How can a small protein hold on to a surface where oily side chains lie among charged and polar ones? This site, on a bacterial DUF1819 domain-containing protein, spans helices, loops and an exposed strand. A binder has to cover nonpolar patches while compensating any polar groups it takes away from water.

The target sequence is: MNINSDINVLGSLSDFSLISALLVEGKNNTNYQAYSNIKTNRSYKRFASAITNTLIKFTDPNMEYLIRDVFEHEGLSAHCLLLIFWNACVNNELLDYLNQKVYFPALYSGRAALKKDEVVACLQELKQSETAMQKWTDSTIETTASKYLTFLKKFNLMEGRVNKTIAPPVMSDKELILFIYWLLSVEPKTNLLESGWLPYCFLEKELFIQQIMQKRYMKFYNLQYSVNNLKIEPTFSYKELYHELG

The 66-residue starting minibinder is: MRLDPEKLEELEELGIFSSPPPLYFAMNADGDVIAAYRRDDGDLVVYIYVDGVLFIIRITAEELRQ

The two are predicted to dock like this:
């Protein structure tokens, strides 16, 4: 597993204005003084590197176009942040690991709260098998666990200050269609029911299957479902999708 | 696109889009739908909507065992 400290850096951001700036201006934005929470050029480079390596690292030109199209029209809206969150989870293996081992089990079992100690326990267990974590102190694990929960809050997956509660995004029509197109961009398997990315729809599996069969979605994709098989083919290009969502 | 709003409304009134997950379901942008459900009595009901025509096939539990 490729493991870095980008979660710690991203969880320390005070707001998302630097994300917007990097999407517009790219690597040429050197005016860190416009960001009152960034006091030095070194801190700017840390935050900019974490953002560009995780949140806005684009390996799929289709998803890059869609994310930039949403951002151009809505800014860092809930839709844009959801897309960036999914993109970050593709780019950061530790982030996805924590979601799969901690956040999603808690969400899908119906739990209201998620405590830092659960994230710490997960990181301690992972350290036993990962050489990249050999130098991680107990303090580093504690901080990373805290910043992971803060990161989830910043991306609207948790609420509260100290006692964070699970609060997944509302998955209405637009969010579900965006999820389908994102899933198709990242999942190589033809059978989508085998995808490890399915939990990122934030719906229980049976409800998800029922919801995507709605009449109003028929223009966005062709769909075939049987008990253990789900195949979806998009009808729009990623360049067309934002306009067609209305 | 061959979507017929009146026929899609007819399928919607049958509950196809709001039912529990079927045994089989397929849809496309032309408005074609195939859906297969197992009823509580064990019967199989298949809805087939293609080219603007709706077919409903019911196969009893007795017939399925043969």
């Amino acid at each position: 597993m490729n493991i870095n400290s980008d979660i710690n850096v991203l969880g320390s951001l005070s707001d998302f204005s630097l994300i917007s700036a990097l999407l517009v201006e790219g690597k040429n934005n050197t005016n860190y003084q416009a960001y009152s929470n960034i006091k030095t050029n070194r801190s700017y480079k840390r935050f900019a590197s974490a953002i560009t390596n995780t949140l806005i690292k684009f390996t799929d030109p289709n998803m890059e176009y869609l994310i930039r199209d949403v951002f151009e029209h809505e800014g860092l809206s809930a839709h844009c942040l959801l897309l960036i969150f999914w993109n970050a989870c593709v780019n950061n293996e530790l982030l996805d690991y924590l979601n799969q081992k901690v956040y999603f089990p808690a969400l899908y079992s119906g739990r209201a709260a998620l405590k830092k100690d659960e994230v710490v326990a997960c990181l301690q267990e992972l350290k036993q098998s990962e050489t990249a974590m050999q130098k991680w102190t107990d303090s580093t694990i504690e901080t990373t666990a805290s910043k992971y929960l803060t990161f989830l809050k910043k991306f609207n997956l948790m609420e509260g200050r100290v006692n964070k509660t699970i609060a997944p995004p509302v998955m209405s029509d637009k969010e579900l269609i965006l999820f389908i197109y994102w899933l198709l961009s990242v999942e190589p398997k033809t059978n989508l029911l085998e995808s490890g990315w399915l939990p990122y729809c934030f719906l229980e599996k049976e409800l998800f299957i029922q919801q995507i069969m709605q009449k109003r979605y028929m223009k966005f994709y062709n769909l075939q479902y049987s008990v253990n098989n789900l195949k979806i083919e998009p009808t729009f290009s990623y360049k067309e999708l934002y306009h067609e969502l209305g | 696109m061959r979507l017929d709003p009146e026929k899609l409304e007819e399928l919607e009134e049958l509950g196809i889009f709001s039912s529990p997950p079927p045994l089989y379901f397929a849809m496309n942008a032309d408005g074609d739908v195939i859906a297969a459900y197992r009823r509580d009595d064990g019967d199989l009901v298949v809805y087939i909507y293609v080219d603007g025509v709706l077919f409903i096939i019911r196969i009893t539990a007795e017939e399925l065992r043969q």

All structures here are computed, and so is every verdict on whether binding rises, falls or holds steady. Each round mutates the template, the best design so far. All mutations are in the binder, and residues numbered above 200 belong to the target.

Round 1. Binder Glu9, in the first helix, has no steady target contact, while loop residue Pro22 rests on target Met213 and Tyr225. What does E9D/P22V do?

Result: The predicted effect is neutral, and the template stays. Asp9 forms a salt bridge with Lys215, but Val22 keeps only Met213, and binder Phe25 also loses Tyr225 packing. The gain and losses may cancel.

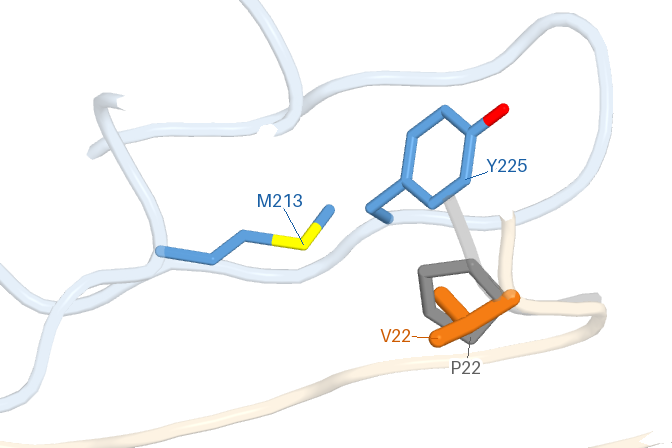
P22V beside target Met213 and Tyr225, with the old side chain gray, the new one orange and target residues blue. These views use one predicted model apiece and draw its polar contacts as dashes; the discussion ignores those that don't recur across predictions.

Round 2. Pro21, in the same binder loop, only grazes target Tyr225. How does P21I fare?

Result: The predicted effect is positive, and Ile21 enters the template. It packs against Glu206, Ile209, Gln210 and Tyr225, although binder Pro22 gives up Tyr225. The branched hydrocarbon probably covers a patch between the target's helix and strand that proline left largely open.

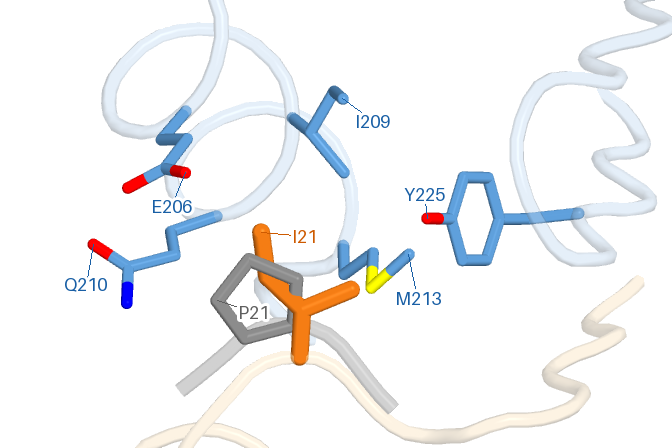
P21I with target Glu206, Ile209, Gln210, Met213 and Tyr225.

Round 3. On the binder's first strand, Ala26 touches target Gln224 and Asn28 touches target Asn222. What follows from A26I/N28R?

Result: Both mutations are carried forward, as the predicted effect is positive. Each keeps its old partner, while binder Met27 loses Tyr217. Larger side chains may cover the target strand better, and isoleucine suits strand geometry, but neither mutation can be credited separately.

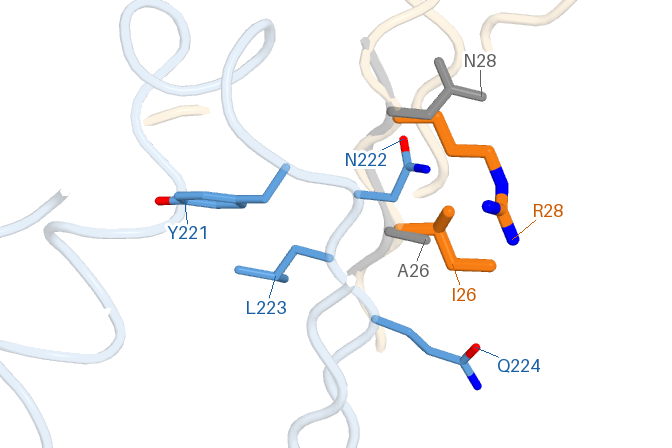
A26I/N28R with target Tyr221, Asn222, Leu223 and Gln224.

Round 4. Binder Leu8, in the first helix, lies against target Lys215 and Met218, and Gly31, on the second strand, brushes Met218. What happens with L8M/G31L?

Result: The predicted effect is strongly negative, and the pair is dropped. No reliable bound arrangement emerges. Leucine may crowd a spot suited to glycine, or flexible methionine may fit less well than Leu8.

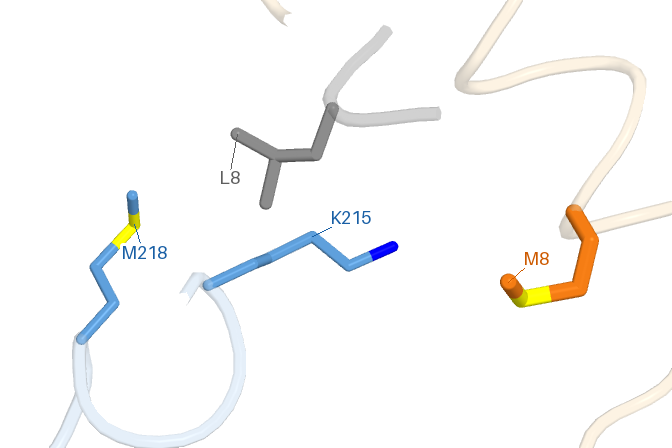
L8M, overlaid on the template's pose, with target Lys215 and Met218.

Round 5. Binder loop residue Ser19 hydrogen bonds to target Gln210. Strand residue Met27 contacts Met213, Met218, Tyr221 and Leu223, and pairs its backbone with Leu223. Where does S19L/M27Y lead?

Result: To a strongly negative predicted effect, leaving the template as it is. The binder's placement becomes uncertain. A rigid tyrosine ring may not fit where methionine can bend, and leucine has no hydroxyl to offer Gln210, so either could be responsible.

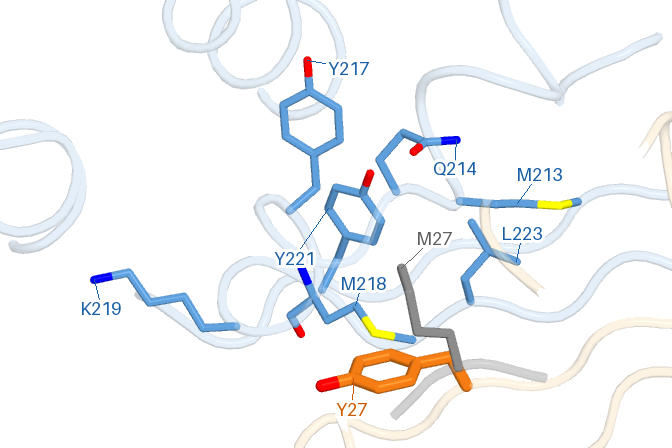
M27Y with target Met213, Gln214, Tyr217, Met218, Lys219, Tyr221 and Leu223.

Round 6. Binder Glu9 now just reaches target Lys215. Ala29, in a loop, touches Lys219 and Thr235 and makes a backbone hydrogen bond to Asn222. What is the effect of E9D/A29R?

Result: The prediction is negative, so neither is kept. Asp9 bridges to Lys215, while Arg29 retains alanine's contacts and adds Phe236 packing and a hydrogen bond to the Thr235 backbone. These additions do not explain the decline, though a positive charge beside Lys219 could be costly.

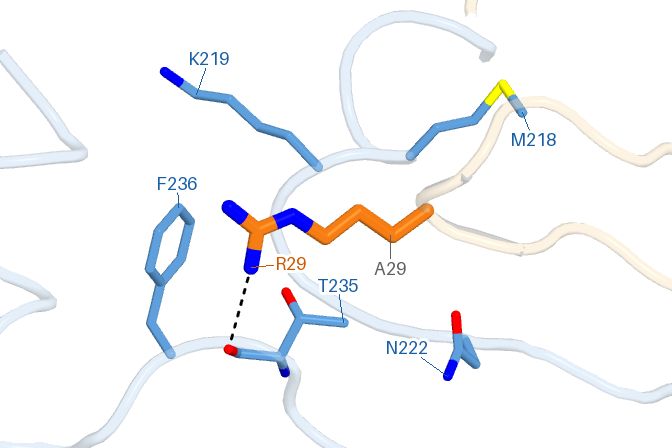
A29R with target Met218, Lys219, Asn222, Thr235 and Phe236.

Round 7. Along the binder's first strand, Tyr24 rests on target Ser226 and Ile26 on Gln224. How does Y24E/I26L compare?

Result: It is set aside, with a strongly negative predicted effect and no dependable pose. Both new residues favor strands less than those they replace, which may unsettle the edge that pairs with the target. Their separate contributions are unknown.

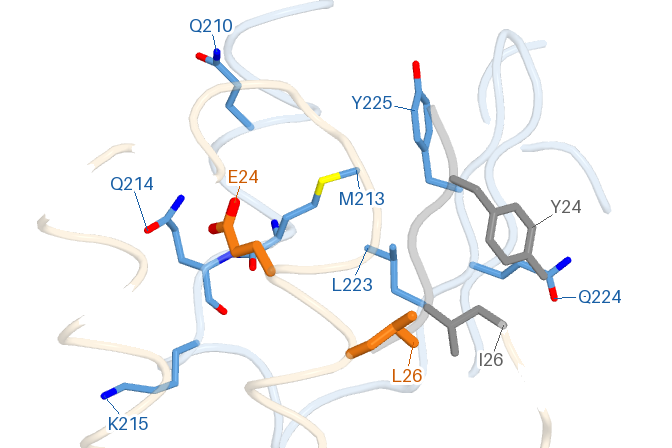
Y24E/I26L, overlaid on the template's pose, with target Gln210, Met213, Gln214, Lys215, Leu223, Gln224 and Tyr225.

Round 8. Binder loop residue Phe17 lies across target Gln214, Lys215 and Met218, its backbone hydrogen bonding to Gln214. Ile26 still touches Gln224. What does F17Y/I26N bring?

Result: The predicted effect is strongly negative, and the template stands. The complex cannot be modelled with confidence. Tyrosine may push a hydroxyl into a spot that prefers hydrocarbon, or asparagine may weaken the strand.

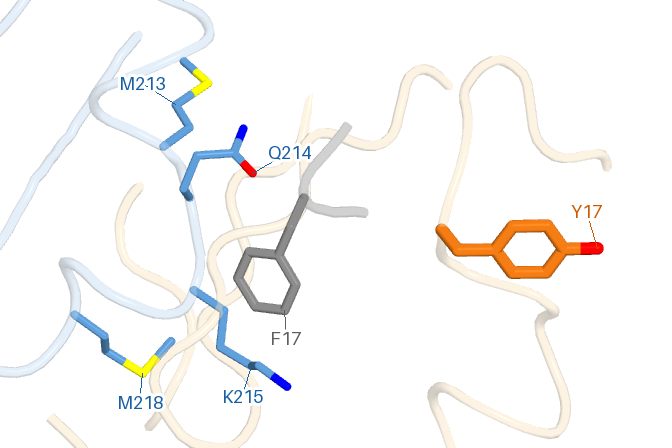
F17Y, overlaid on the template's pose, with target Met213, Gln214, Lys215 and Met218.

Round 9. Near the binder's N-terminus, Leu3 touches target Met218, while strand residue Leu23 skims Tyr225, Ser226 and Val227. What comes of L3K/L23M?

Result: Predicted binding is essentially unchanged, and the pair is not adopted. Lys3 has no lasting target contact, and Met23 skims the same residues as before. Both positions appear peripheral.

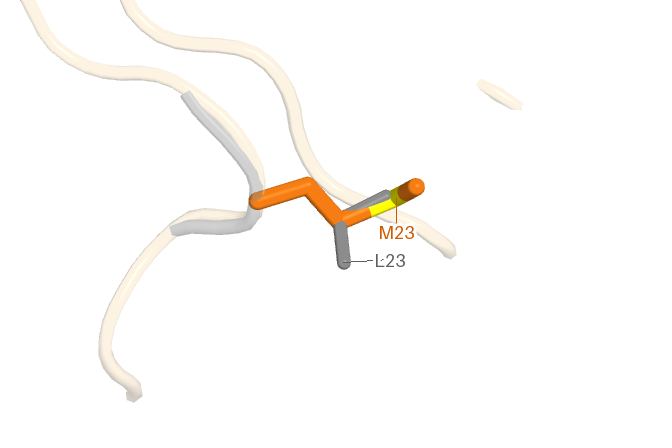
L23M, with no target residue close enough to be drawn.

Round 10. Binder Phe25, on the first strand, packs against target Met213 and Leu223 and shares backbone hydrogen bonding with Tyr225. What does F25Q do?

Result: The predicted effect is strongly negative, so Phe25 stays. Gln25 preserves the backbone pairing and Met213 contact but loses Leu223, and binder Ser19 loses its bond to Gln210. A polar amide is probably a poor cover for this oily patch.

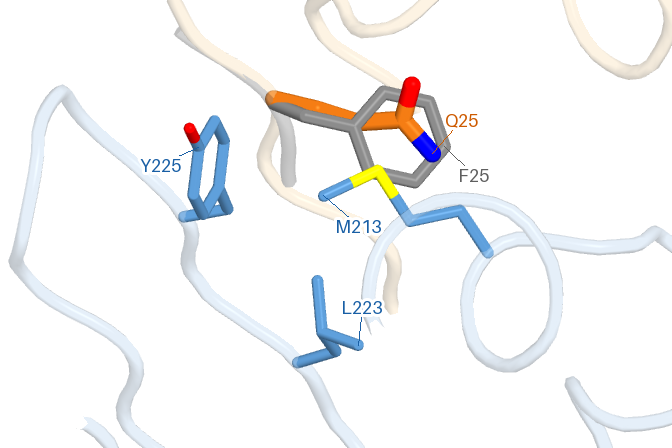
F25Q with target Met213, Leu223 and Tyr225.

Round 11. With Phe25 again starting on target Met213 and Leu223, how does F25R fare?

Result: This mutation is also discarded for a strongly negative predicted effect. Arg25 keeps the strand pairing and Met213 contact and hydrogen bonds to the Met213 backbone, but misses Leu223. Elsewhere in the binder, Val33 gains Met218, Leu8 loses it, and Ser19 lets go of Gln210. The new bond apparently cannot repay lost ring packing and a charge near nonpolar groups.

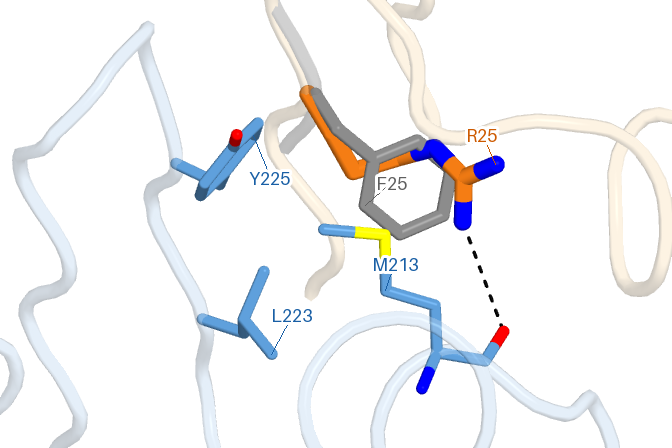
F25R with target Met213, Leu223 and Tyr225.

Round 12. Binder Phe17 covers target Gln214, Lys215 and Met218, while Ala29 sits by Lys219, Thr235 and Asn222. What happens with F17T/A29M?

Result: The predicted effect is strongly negative, no convincing pose is found, and the template remains. Threonine may be too small and polar to replace the ring. Methionine could also crowd position 29, which would fit the decline seen with arginine there.

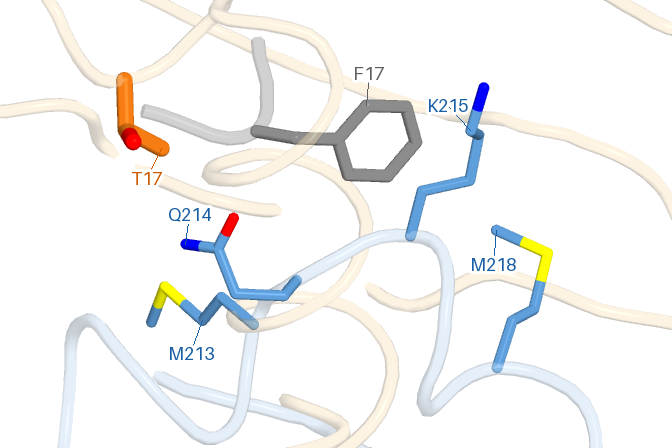
F17T, overlaid on the template's pose, with target Met213, Gln214, Lys215 and Met218.

Round 13. Binder Ser19 hydrogen bonds to target Gln210, and Asp30, in another loop, has no steady partner on the target. What follows from S19G/D30N?

Result: The predicted effect is positive, and both join the template. Gly19 bonds to Gln210 through its backbone, while Asn30 stays out of contact. Binder Phe17 loses its hydrogen bond to Gln214, and Met27 loses Tyr221. The contacts give no clear explanation; glycine may relax the loop, or removing the charge at 30 may help.

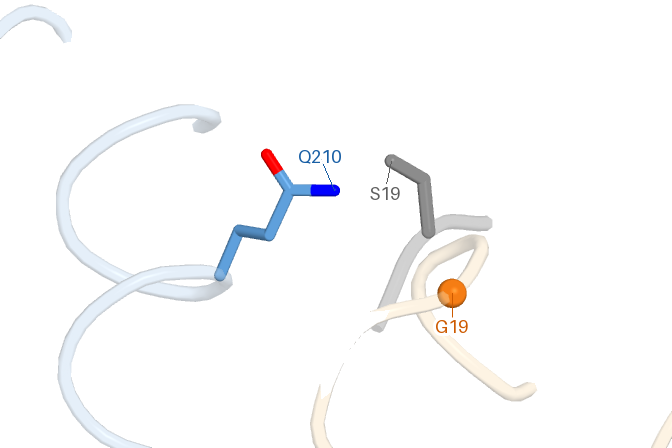
S19G with target Gln210.

Round 14. In the updated template, Phe25 still packs against target Met213 and Leu223. What does F25Q do in this setting?

Result: Phenylalanine is retained, because the predicted effect is negative, though less severe than before. Gln25 again keeps Met213 and the backbone pairing but loses Leu223. Binder Met27 picks up Leu223 and Glu9 bridges to Lys215, perhaps cushioning the loss.

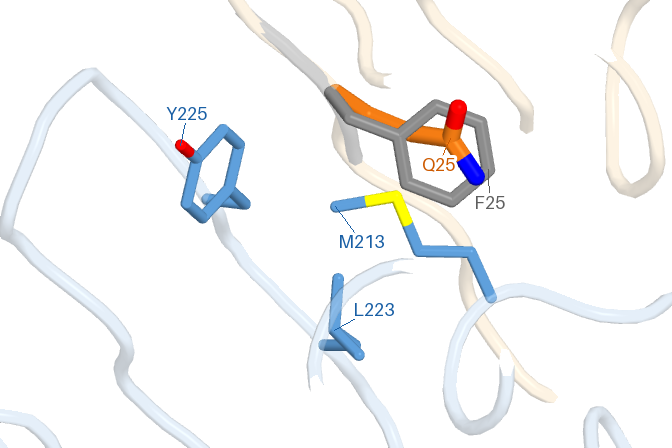
F25Q with target Met213, Leu223 and Tyr225.

Round 15. Binder Glu9 makes only glancing contact with target Lys215. What does E9D do alone?

Result: The predicted effect is negligible, and the template is unchanged. Asp9 forms its salt bridge, while binder Leu3 slips off Met218. An exposed ion pair competes with water and may be worth little. This also suggests, across different templates, that A29R was the liability in round 6.

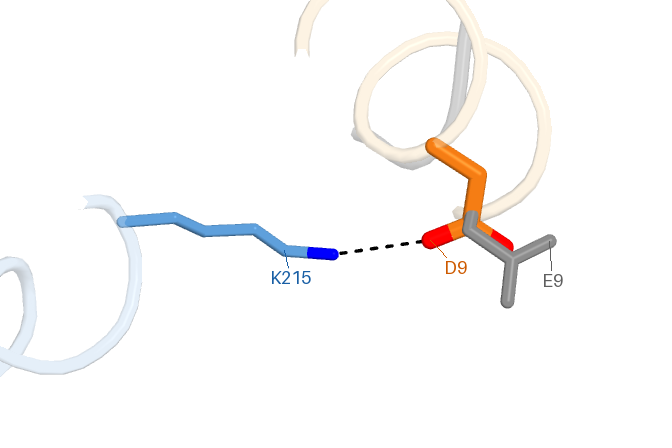
E9D with target Lys215.

Round 16. Pro5 and Glu9, both in the binder's first helix, lightly touch target Lys215. How does P5E/E9D compare?

Result: The pair enters the template with a positive predicted effect. Asp9 bridges to Lys215, and Glu5 has no steady contact. Since E9D alone was neutral, the gain seems to need Glu5, alone or together with Asp9. Its negative charge may stabilize the start of the helix or attract the target's lysines from a distance.

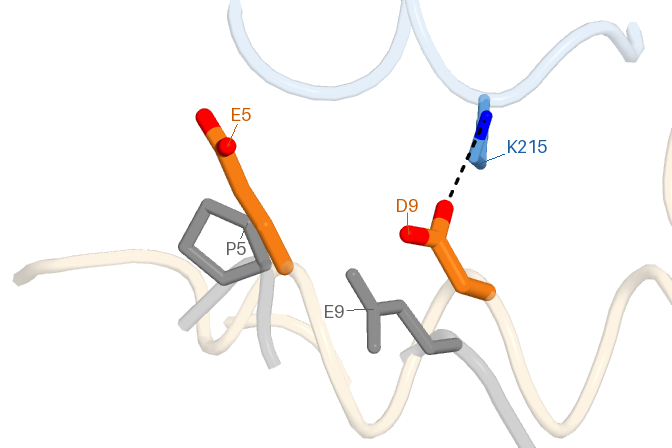
P5E/E9D with target Lys215.

Round 17. Binder Phe17 still lies on target Gln214, Lys215 and Met218. What is the effect of F17Q?

Result: The prediction is negative, and Phe17 stays. Gln17 keeps Lys215 and hydrogen bonds to the Met213 backbone, but loses Gln214 and Met218. Binder Leu8 gains Lys215, Met27 gains Tyr217 and Leu223, and Ala29 loses Thr235. A broad nonpolar ring seems to matter more here than an added hydrogen bond, consistent with the tyrosine and threonine variants.

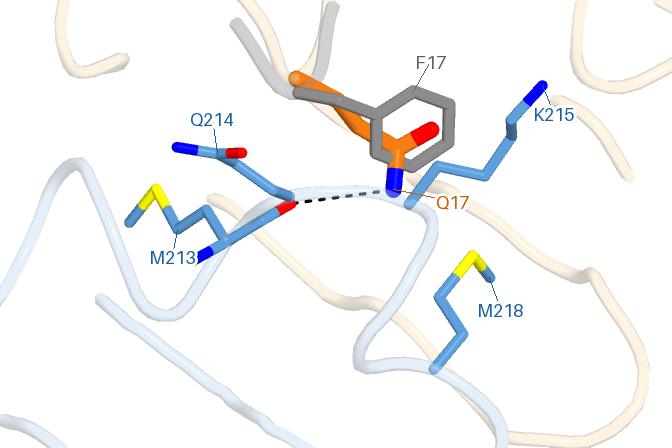
F17Q with target Met213, Gln214, Lys215 and Met218.

The best design is the template from round 16, carrying P5E/E9D/S19G/P21I/A26I/N28R/D30N. It has a confidently modelled interface and is predicted to bind far better than the start.

Its sequence is: MRLDEEKLDELEELGIFSGPIPLYFIMRANGDVIAAYRRDDGDLVVYIYVDGVLFIIRITAEELRQ

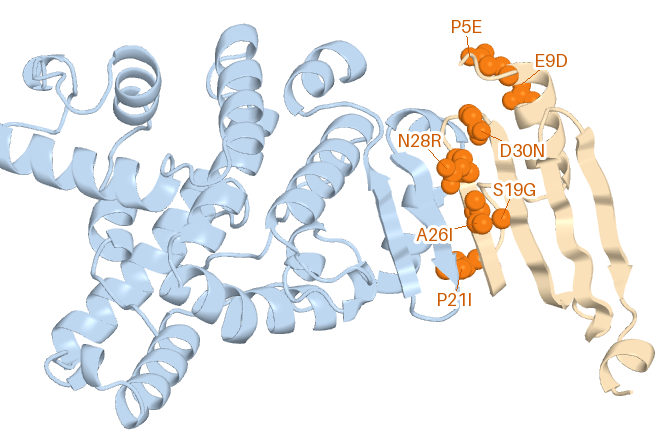
The final complex, with the target pale blue, the binder pale orange and side chains that differ from the start as orange spheres.

What does this target want from a binder? The predictions favor a strand whose backbone pairs with target Leu223 and Tyr225, surrounded by nonpolar packing. Single mutations give the firmest support to binder Phe25 over Met213 and Leu223, Phe17 over Lys215 and Met218, and Ile21 against Ile209 and Tyr225. Flexible Met27 fills the space by Met213, Met218 and Tyr221, and Leu8 adds cover on Met218.

On less direct evidence, the predictions favor Tyr24, Ile26 and Arg28 along the binder's strand, Gly19 near target Gln210 together with Asn30, and a small residue at 29. They also favor an acidic first helix, with Asp9 and Glu12 pairing with target Lys215 and Glu5 nearby.

The clearest thing to avoid is trading either phenylalanine for a polar or charged side chain. Added bulk at binder positions 27, 29 and 31 is suspect too, though it was tried only alongside other mutations. Here an extra hydrogen bond or salt bridge does not by itself ensure better predicted binding.